Target: bacterial arsenate reductase

Target sequence: MKQIYHLATCQTCKKALEFLNPGPEVEVIEIKSQGITADALDKMAEFAGSYEDLFSRRAQLYKKRGLAEQSLTEQDYRSLILEHYTFLKRPVVLTDTNVFAGHAKATLEAAKTALSQ

Starting minibinder sequence: GYSENDFKRILRSLRRRYKKLDRLAKRYGKKSRRARRQIRRDKRYLRRVQRIRDRNRKRIPDELLEDLSEAVQDLDDLIEELEQ

Folding the sequences together gives this model.
């Protein structure tokens, strides 16, 4: 199983997908239109070690809702990501054994290697 | 104050600036005078947009606010990439 989660309007995601150059066996999932399942998110968090590590503080809803002034739990992070796609770091590459979240060069290089195995 | 249409105009400007900077960097190189000058202009614009967004965050419709957020993030990420 190989999946890439992205946002179509995100130019950073577009450049990342071009670099990753996934083959037809890789499922490409647009997070705004297709959403994120609880099962997929739970698997991402298992590999990442936390839901917090998948959570984007860059989201403007994070600031608009005053979440920075709250003590968020792991279940809060999970619920927020399932509620609105903006809270998921992107892109996310998910395999049977690993997760790679974000657009840092080293992360994308590792993800590309994982996708070729 | 800023209207919903003003924020839609800002969004279009952010997207236009992204495309222009990306093309300048590809055509002339990221260390070229043209790319560096455009980076300085776009940084100044980003600071202004962020101030306007922050002052008006609560009254910008959620979906427009997130579109603005994505466009700001994209331009900021491109600038960071080109300055490495």
């Amino acid at each position: 199983m190989k999946q890439i989660y992205h946002l179509a309007t995100c130019q950073t995601c577009k450049k990342a997908l071009e670099f990753l150059n996934p083959g037809p066996e890789v499922e490409v999932i647009e997070i705004k239109s297709q959403g994120i399942t609880a099962d997929a998110l739970d698997k991402m968090a298992e590999f990442a070690g936390s839901y917090e590590d998948l959570f984007s503080r860059r989201a403007q809803l994070y600031k608009k809702r005053g979440l920075a002034e709250q003590s968020l739990t792991e279940q809060d992070y999970r619920s927020l990501i399932l509620e609105h796609y903006t809270f998921l770091k992107r892109p996310v590459v998910l395999t049977d054994t690993n997760v790679f979240a974000g657009h840092a060069k080293a992360t994308l290089e590792a993800a590309k290697t994982a996708l070729s195995q | 104050g800023y209207s919903e249409n003003d924020f839609k105009r800002i969004l279009r400007s952010l997207r236009r600036r992204y495309k222009k900077l990306d093309r300048l960097a590809k055509r002339y190189g990221k260390k070229s005078r043209r790319a560096r000058r455009q980076i300085r202009r776009d940084k100044r614009y980003l600071r202004r947009v962020q101030r306007i967004r922050d002052r008006n965050r609560k009254r910008i419709p959620d979906e427009l606010l997130e579109d603005l957020s994505e466009a700001v993030q994209d331009l900021d990420d491109l600038i960071e990439e080109l300055e490495q």

Every structure and every judgment about binding here came from computation, not from experimental measurement.

The first candidate carried Y18N, and predicted affinity fell. In the starting design, Y18 on the binder's first helix lay against target Q11, whereas asparagine made no lasting contact. The shorter side chain probably could not span the gap that the aromatic ring had filled. The starting design remained the current lead.

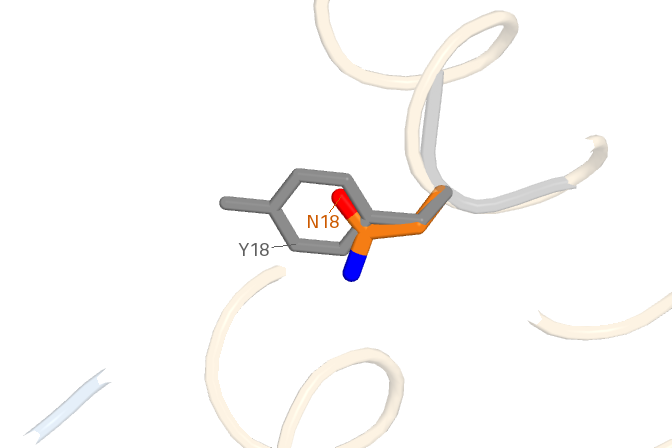
Y18N with the old binder laid onto the new pose, old side chain gray and new orange; target residues, blue in close-ups, are too distant to be drawn here. The close-ups each come from a single predicted structure, whose polar contacts are dashed; a bond that most other predictions lack is treated as absent in the text.

I60D/D67Y was predicted to be severely damaging and was dropped. Binder I60, in a loop, had hydrogen-bonded to target K64 through its backbone, while D67 on the binder's third helix had only grazed target K32. The candidate could not be placed reliably on the target, so its contacts offered no explanation, and neither substitution could be singled out.

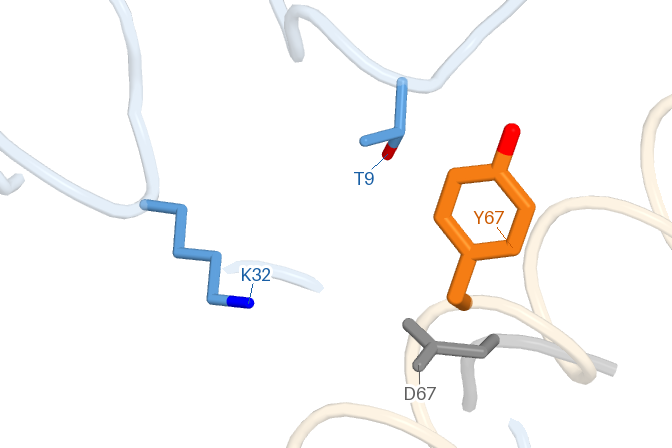
D67Y, shown with target T9 and K32.

With R57E, on the binder's second helix, the modelled interface improved. Arginine had hydrogen-bonded to target Q60 and rested against target K63 and K64. Glutamate kept the Q60 bond and the K64 contact, while binder R53 gained a hydrogen bond to target Q60 and binder D54 a salt bridge to target K63. Removing a positive charge beside the lysines plausibly eased repulsion, outweighing some lost packing at binder D62 and S69. This candidate became the current lead.

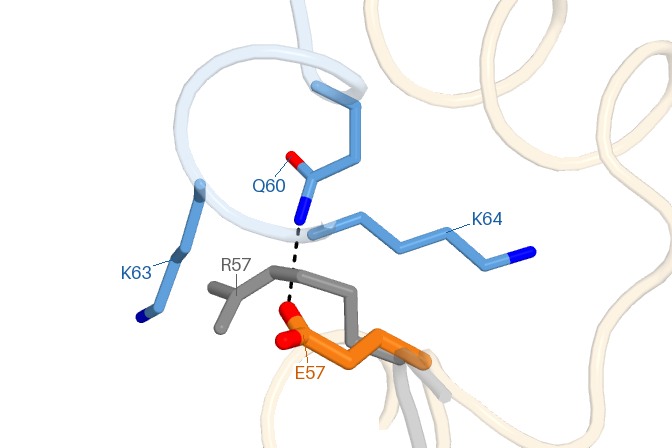
R57E beside target Q60, K63 and K64.

Predicted affinity fell sharply with E70Y, and the current lead was kept. Binder E70, on the third helix, had touched target C10 and formed a salt bridge with target R90. Tyrosine lay against target L7, Y85 and R90 and hydrogen-bonded to target T86, but binder E66 lost its packing on T86 and binder R53 let go of target Q60. The ring's new contacts apparently did not make up for the lost charge pairing and the disturbance elsewhere.

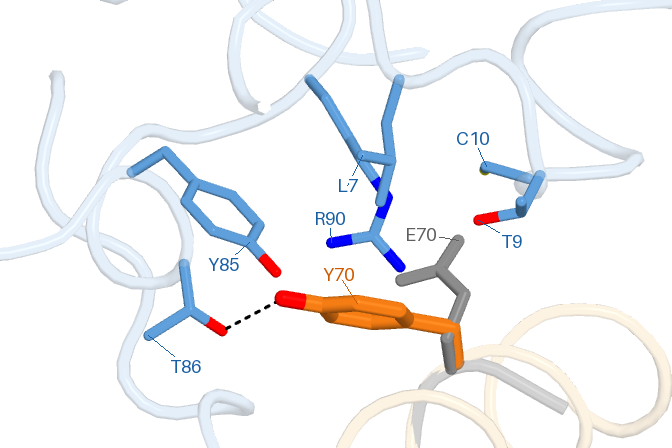
E70Y among target L7, T9, C10, Y85, T86 and R90.

E57L/Q73Y was predicted to be tolerated, with no clear gain, and was not carried forward. Leucine at binder position 57 gave up the hydrogen bond to target Q60 but lay along both target K63 and K64. On the third helix, tyrosine kept binder Q73's packing against target R58 and lost its hydrogen bond to that residue's backbone. Both substitutions may have been neutral, or their effects may have cancelled.

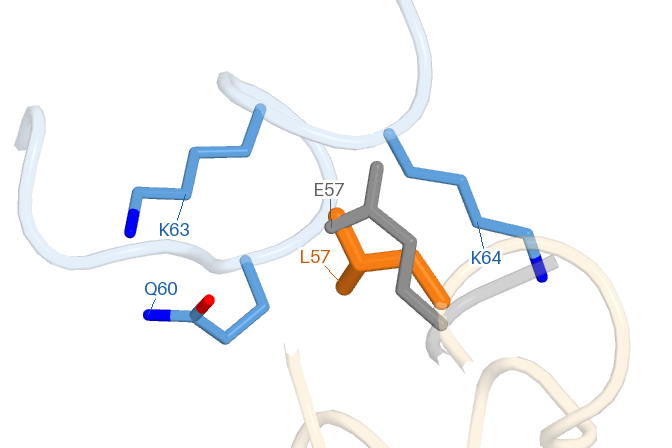
E57L with target Q60, K63 and K64.

The modelled interface deteriorated badly with E57S/S69R, which was set aside. Serine at binder position 57 lost the bond to target Q60 and scarcely reached target K64. Arginine at binder position 69, on the third helix, spread over target R58, A59 and Q60 and bonded to the R58 backbone, but brought its positive charge near target R58 and R90. Binder Q73 lost its own bond to that backbone. Repulsion and crowding were plausible causes, although neither substitution was tested alone.

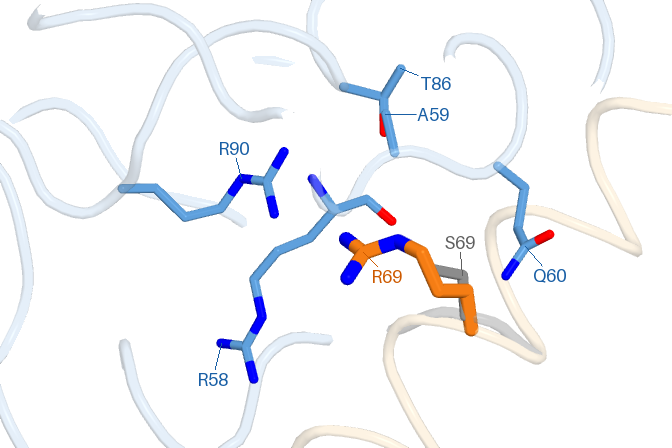
S69R near target R58, A59, Q60, T86 and R90.

Y18L/D54N was expected to hurt greatly, leaving the current lead unchanged. It removed both the binder ring that had rested on target Q11 and the second-helix charge that had paired with target K63. No dependable bound arrangement emerged, so it was unclear how much each loss mattered.

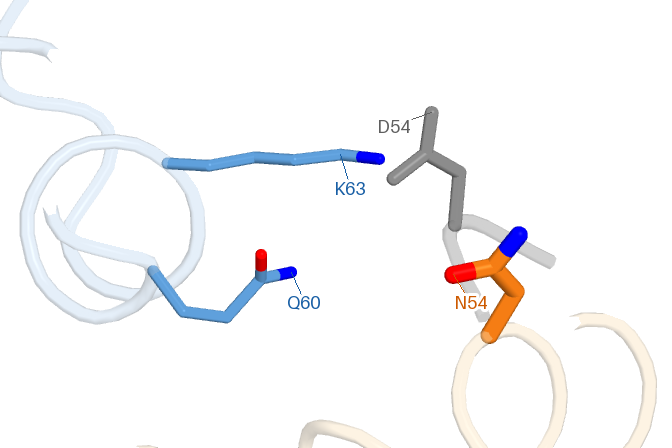
D54N alongside target Q60 and K63.

For D62A/D76E, both on the binder's third helix, predicted affinity rose. Alanine gave up the salt bridge from binder D62 to target K64. Binder D76 had hardly reached target R58, whereas glutamate, one methylene longer, formed a salt bridge with it. The added reach may have outweighed the lost bridge and the reduced contact with target Q60, though the substitutions were only assessed together. Both joined R57E in the current lead.

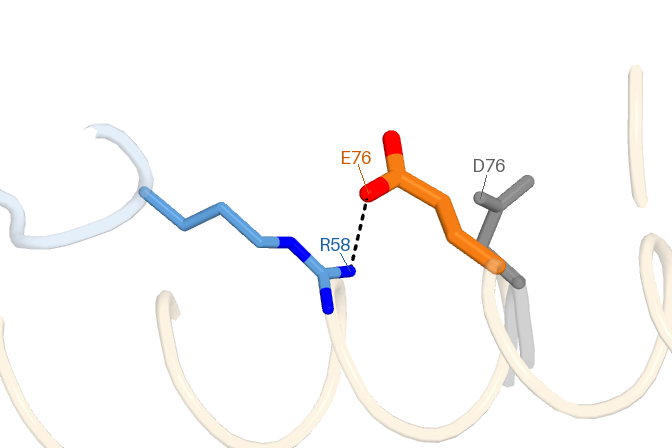
D76E next to target R58.

D74T was predicted to be highly damaging and was not kept. Binder D74, on the third helix, had sat against target C10 and Q11, hydrogen-bonding to the backbone of target Q11 and T12 and to the T12 side chain. A carboxylate is well suited to accepting bonds from neighboring backbone amides, and neutral, branched threonine probably could not take over that role. The candidate had no trustworthy placement in which to check this.

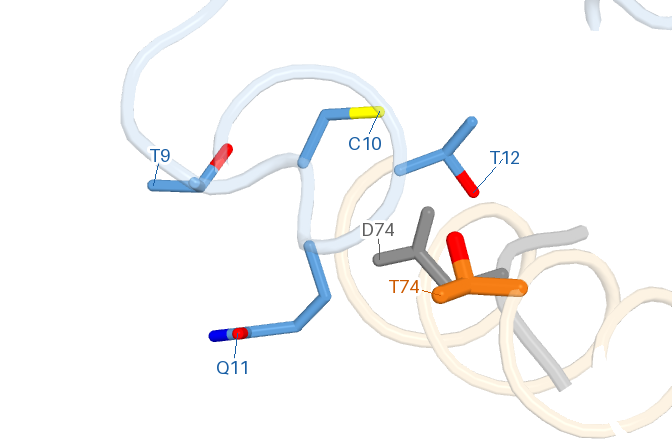
D74T with target T9, C10, Q11 and T12.

E70D/D74E preserved both charges, yet predicted affinity fell steeply and the current lead stood. Binder E70 had been lying against target L7, T9 and C10, bonded to T9 and the C10 backbone; the shorter aspartate instead paired with target R90. Glutamate at binder position 74 kept the backbone bonds to target Q11 and T12 but lost the bond to the T12 side chain. Side-chain length therefore seemed to matter at one or both positions.

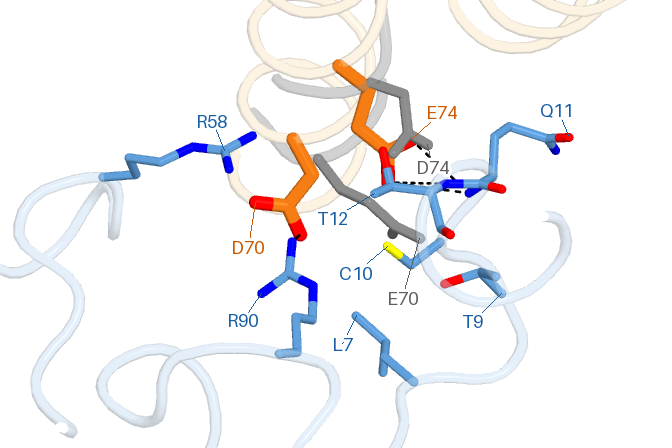
E70D/D74E among target L7, T9, C10, Q11, T12, R58 and R90.

Under R53S/D74T, the modelled interface deteriorated severely, and the candidate was discarded. Serine removed the positive charge of binder R53, on the second helix, from the vicinity of target K63, but threonine again took away the carboxylate that had held target Q11 and T12. The complex could not be modelled with confidence. D74T had done the same alone, so the result said little about serine.

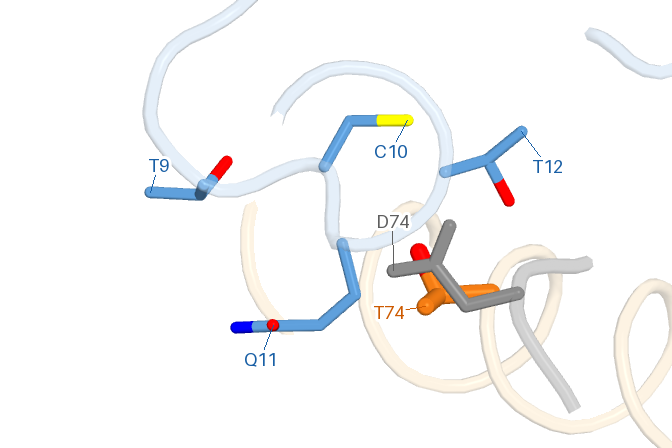
D74T near target T9, C10, Q11 and T12.

R53L alone left predicted affinity essentially unchanged and was not adopted. Leucine removed the like-charge pairing between binder R53 and target K63 but found no stable contact of its own. In this background, relieving that repulsion appeared to be worth little.

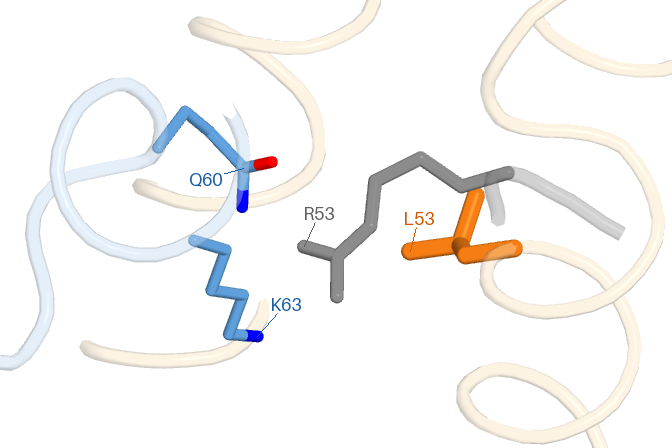
R53L beside target Q60 and K63.

R53W, at the same position, was expected to hurt badly, so the current lead stayed. Tryptophan also removed the charge, and it rested on target Q60. However, binder L65 lost its packing on Q60, and the salt bridges from binder D54 to target K63 and binder E63 to target K32 disappeared. The bulky ring may have shifted the binder in a way that new salt bridges from binder E66 and E70 could not offset.

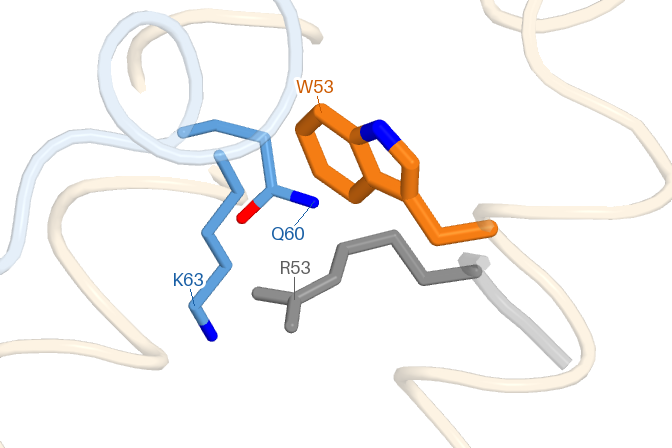
R53W beside target Q60 and K63.

R53L/E57L was predicted to be advantageous and became the current lead. Binder L53 now lay against target Q60. Binder E57 had by this stage only skimmed target Q60 and K64, whereas L57 packed along target K63 and K64 and made a backbone hydrogen bond to K64. Binder Q50 gained a bond to target Q60, and binder I60 and L65 engaged target K64. Leucine probably suited the nonpolar stems of these long polar side chains. Since R53L alone had been neutral, the gain seemed to require E57L, possibly in cooperation with L53.

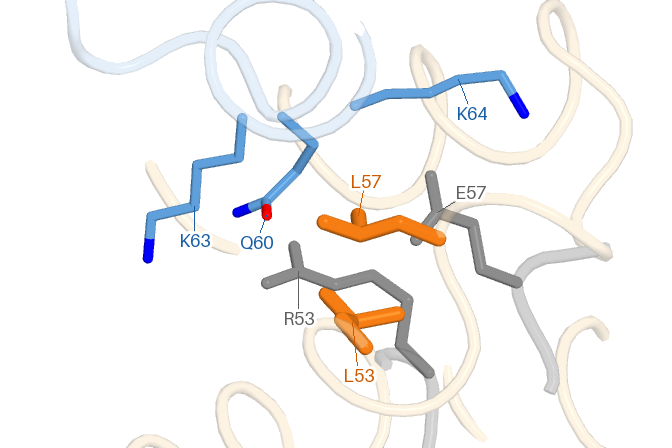
R53L/E57L with target Q60, K63 and K64.

A large fall in predicted affinity followed D77Q, which was rejected. Binder D77, on the third helix, had hydrogen-bonded to target T12 and H103 and formed a salt bridge with target R58. Glutamine kept the T12 bond but merely rested against R58 and H103. Binder E80 picked up a bridge to target R58, while binder D54, L57 and I60 lost contacts with the target lysines. The short, charged aspartate appeared to help seat the whole binder.

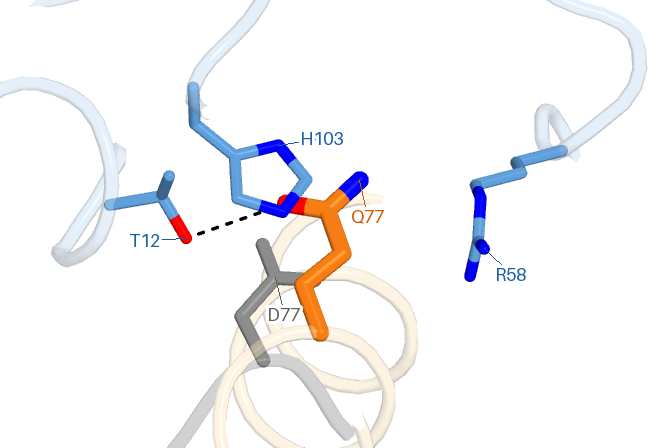
D77Q among target T12, R58 and H103.

L57K/E81V was predicted to be damaging and was not retained. Lysine at binder position 57 still touched target K64 but lost the backbone bond to it and the packing on target K63, and it restored a positive charge beside both. Valine, near the end of the third helix, removed the salt bridge from binder E81 to target K15 and only brushed target H103. Either change could have accounted for the decline.

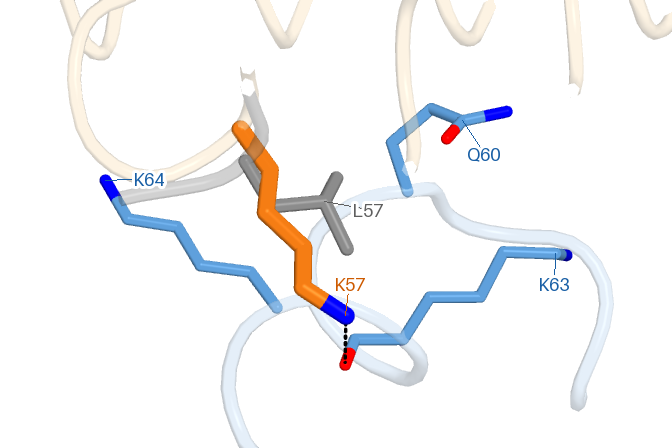
L57K alongside target Q60, K63 and K64.

With S69D, predicted affinity held about level, and the current lead was kept. Like serine, aspartate lay against target Q60 and bonded to its backbone, and it added contact with target A59 and a hydrogen bond to target T86. Binder E66 also gained polar contacts, but binder L57, I60 and L65 each lost an interaction with target K64. The gains and losses seemed to balance.

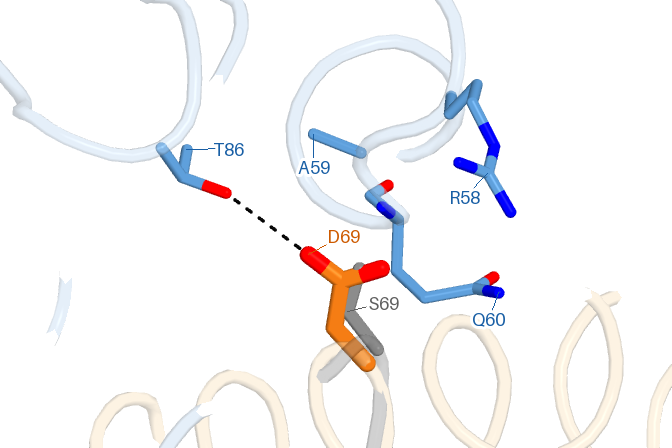
S69D near target R58, A59, Q60 and T86.

The best design overall was the R53L/E57L candidate, which differed from the start by R53L/R57L/D62A/D76E and had a far better modelled interface.

Final sequence: GYSENDFKRILRSLRRRYKKLDRLAKRYGKKSRRARRQIRRDKRYLRRVQRILDRNLKRIPAELLEDLSEAVQDLEDLIEELEQ

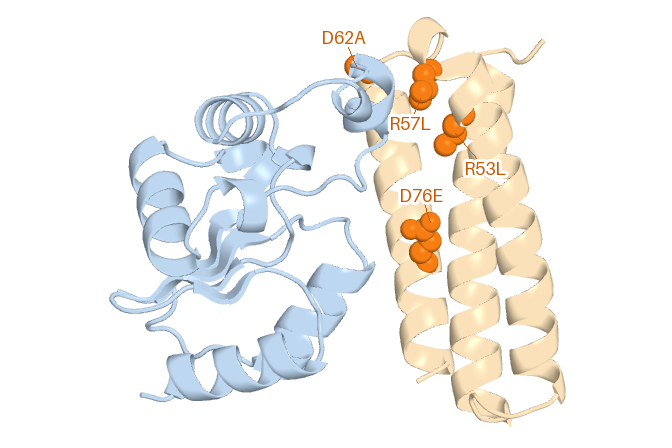
The whole final complex, with the target pale blue, the binder pale orange and the side chains that differ from the start as orange spheres.

Taken together, the predictions favored an acidic third helix with side chains of the right length. Binder D74 held the backbone of target Q11 and T12, binder E70 fitted against target L7, T9 and C10, and binder D77 linked target T12, R58 and H103. Every candidate that altered one of these fared far worse, even one that preserved charge. Binder E76 and E81 added salt bridges to target R58 and K15, respectively, though neither was tested alone. On the first helix, tyrosine at position 18 reached target Q11 and was preferred to asparagine.

Opposite target Q60, K63 and K64, the predictions favored leucines together at binder positions 53 and 57, with binder D54 paired to target K63. Binder position 69 accepted a small polar or acidic residue, and the salt bridge from binder position 62 was dispensable alongside D76E. The modelled results argued against large aromatic rings at binder positions 53 and 70, and against positive charge at position 57 and probably 69. Candidates that added contacts while disrupting the existing ones were not expected to bind more tightly.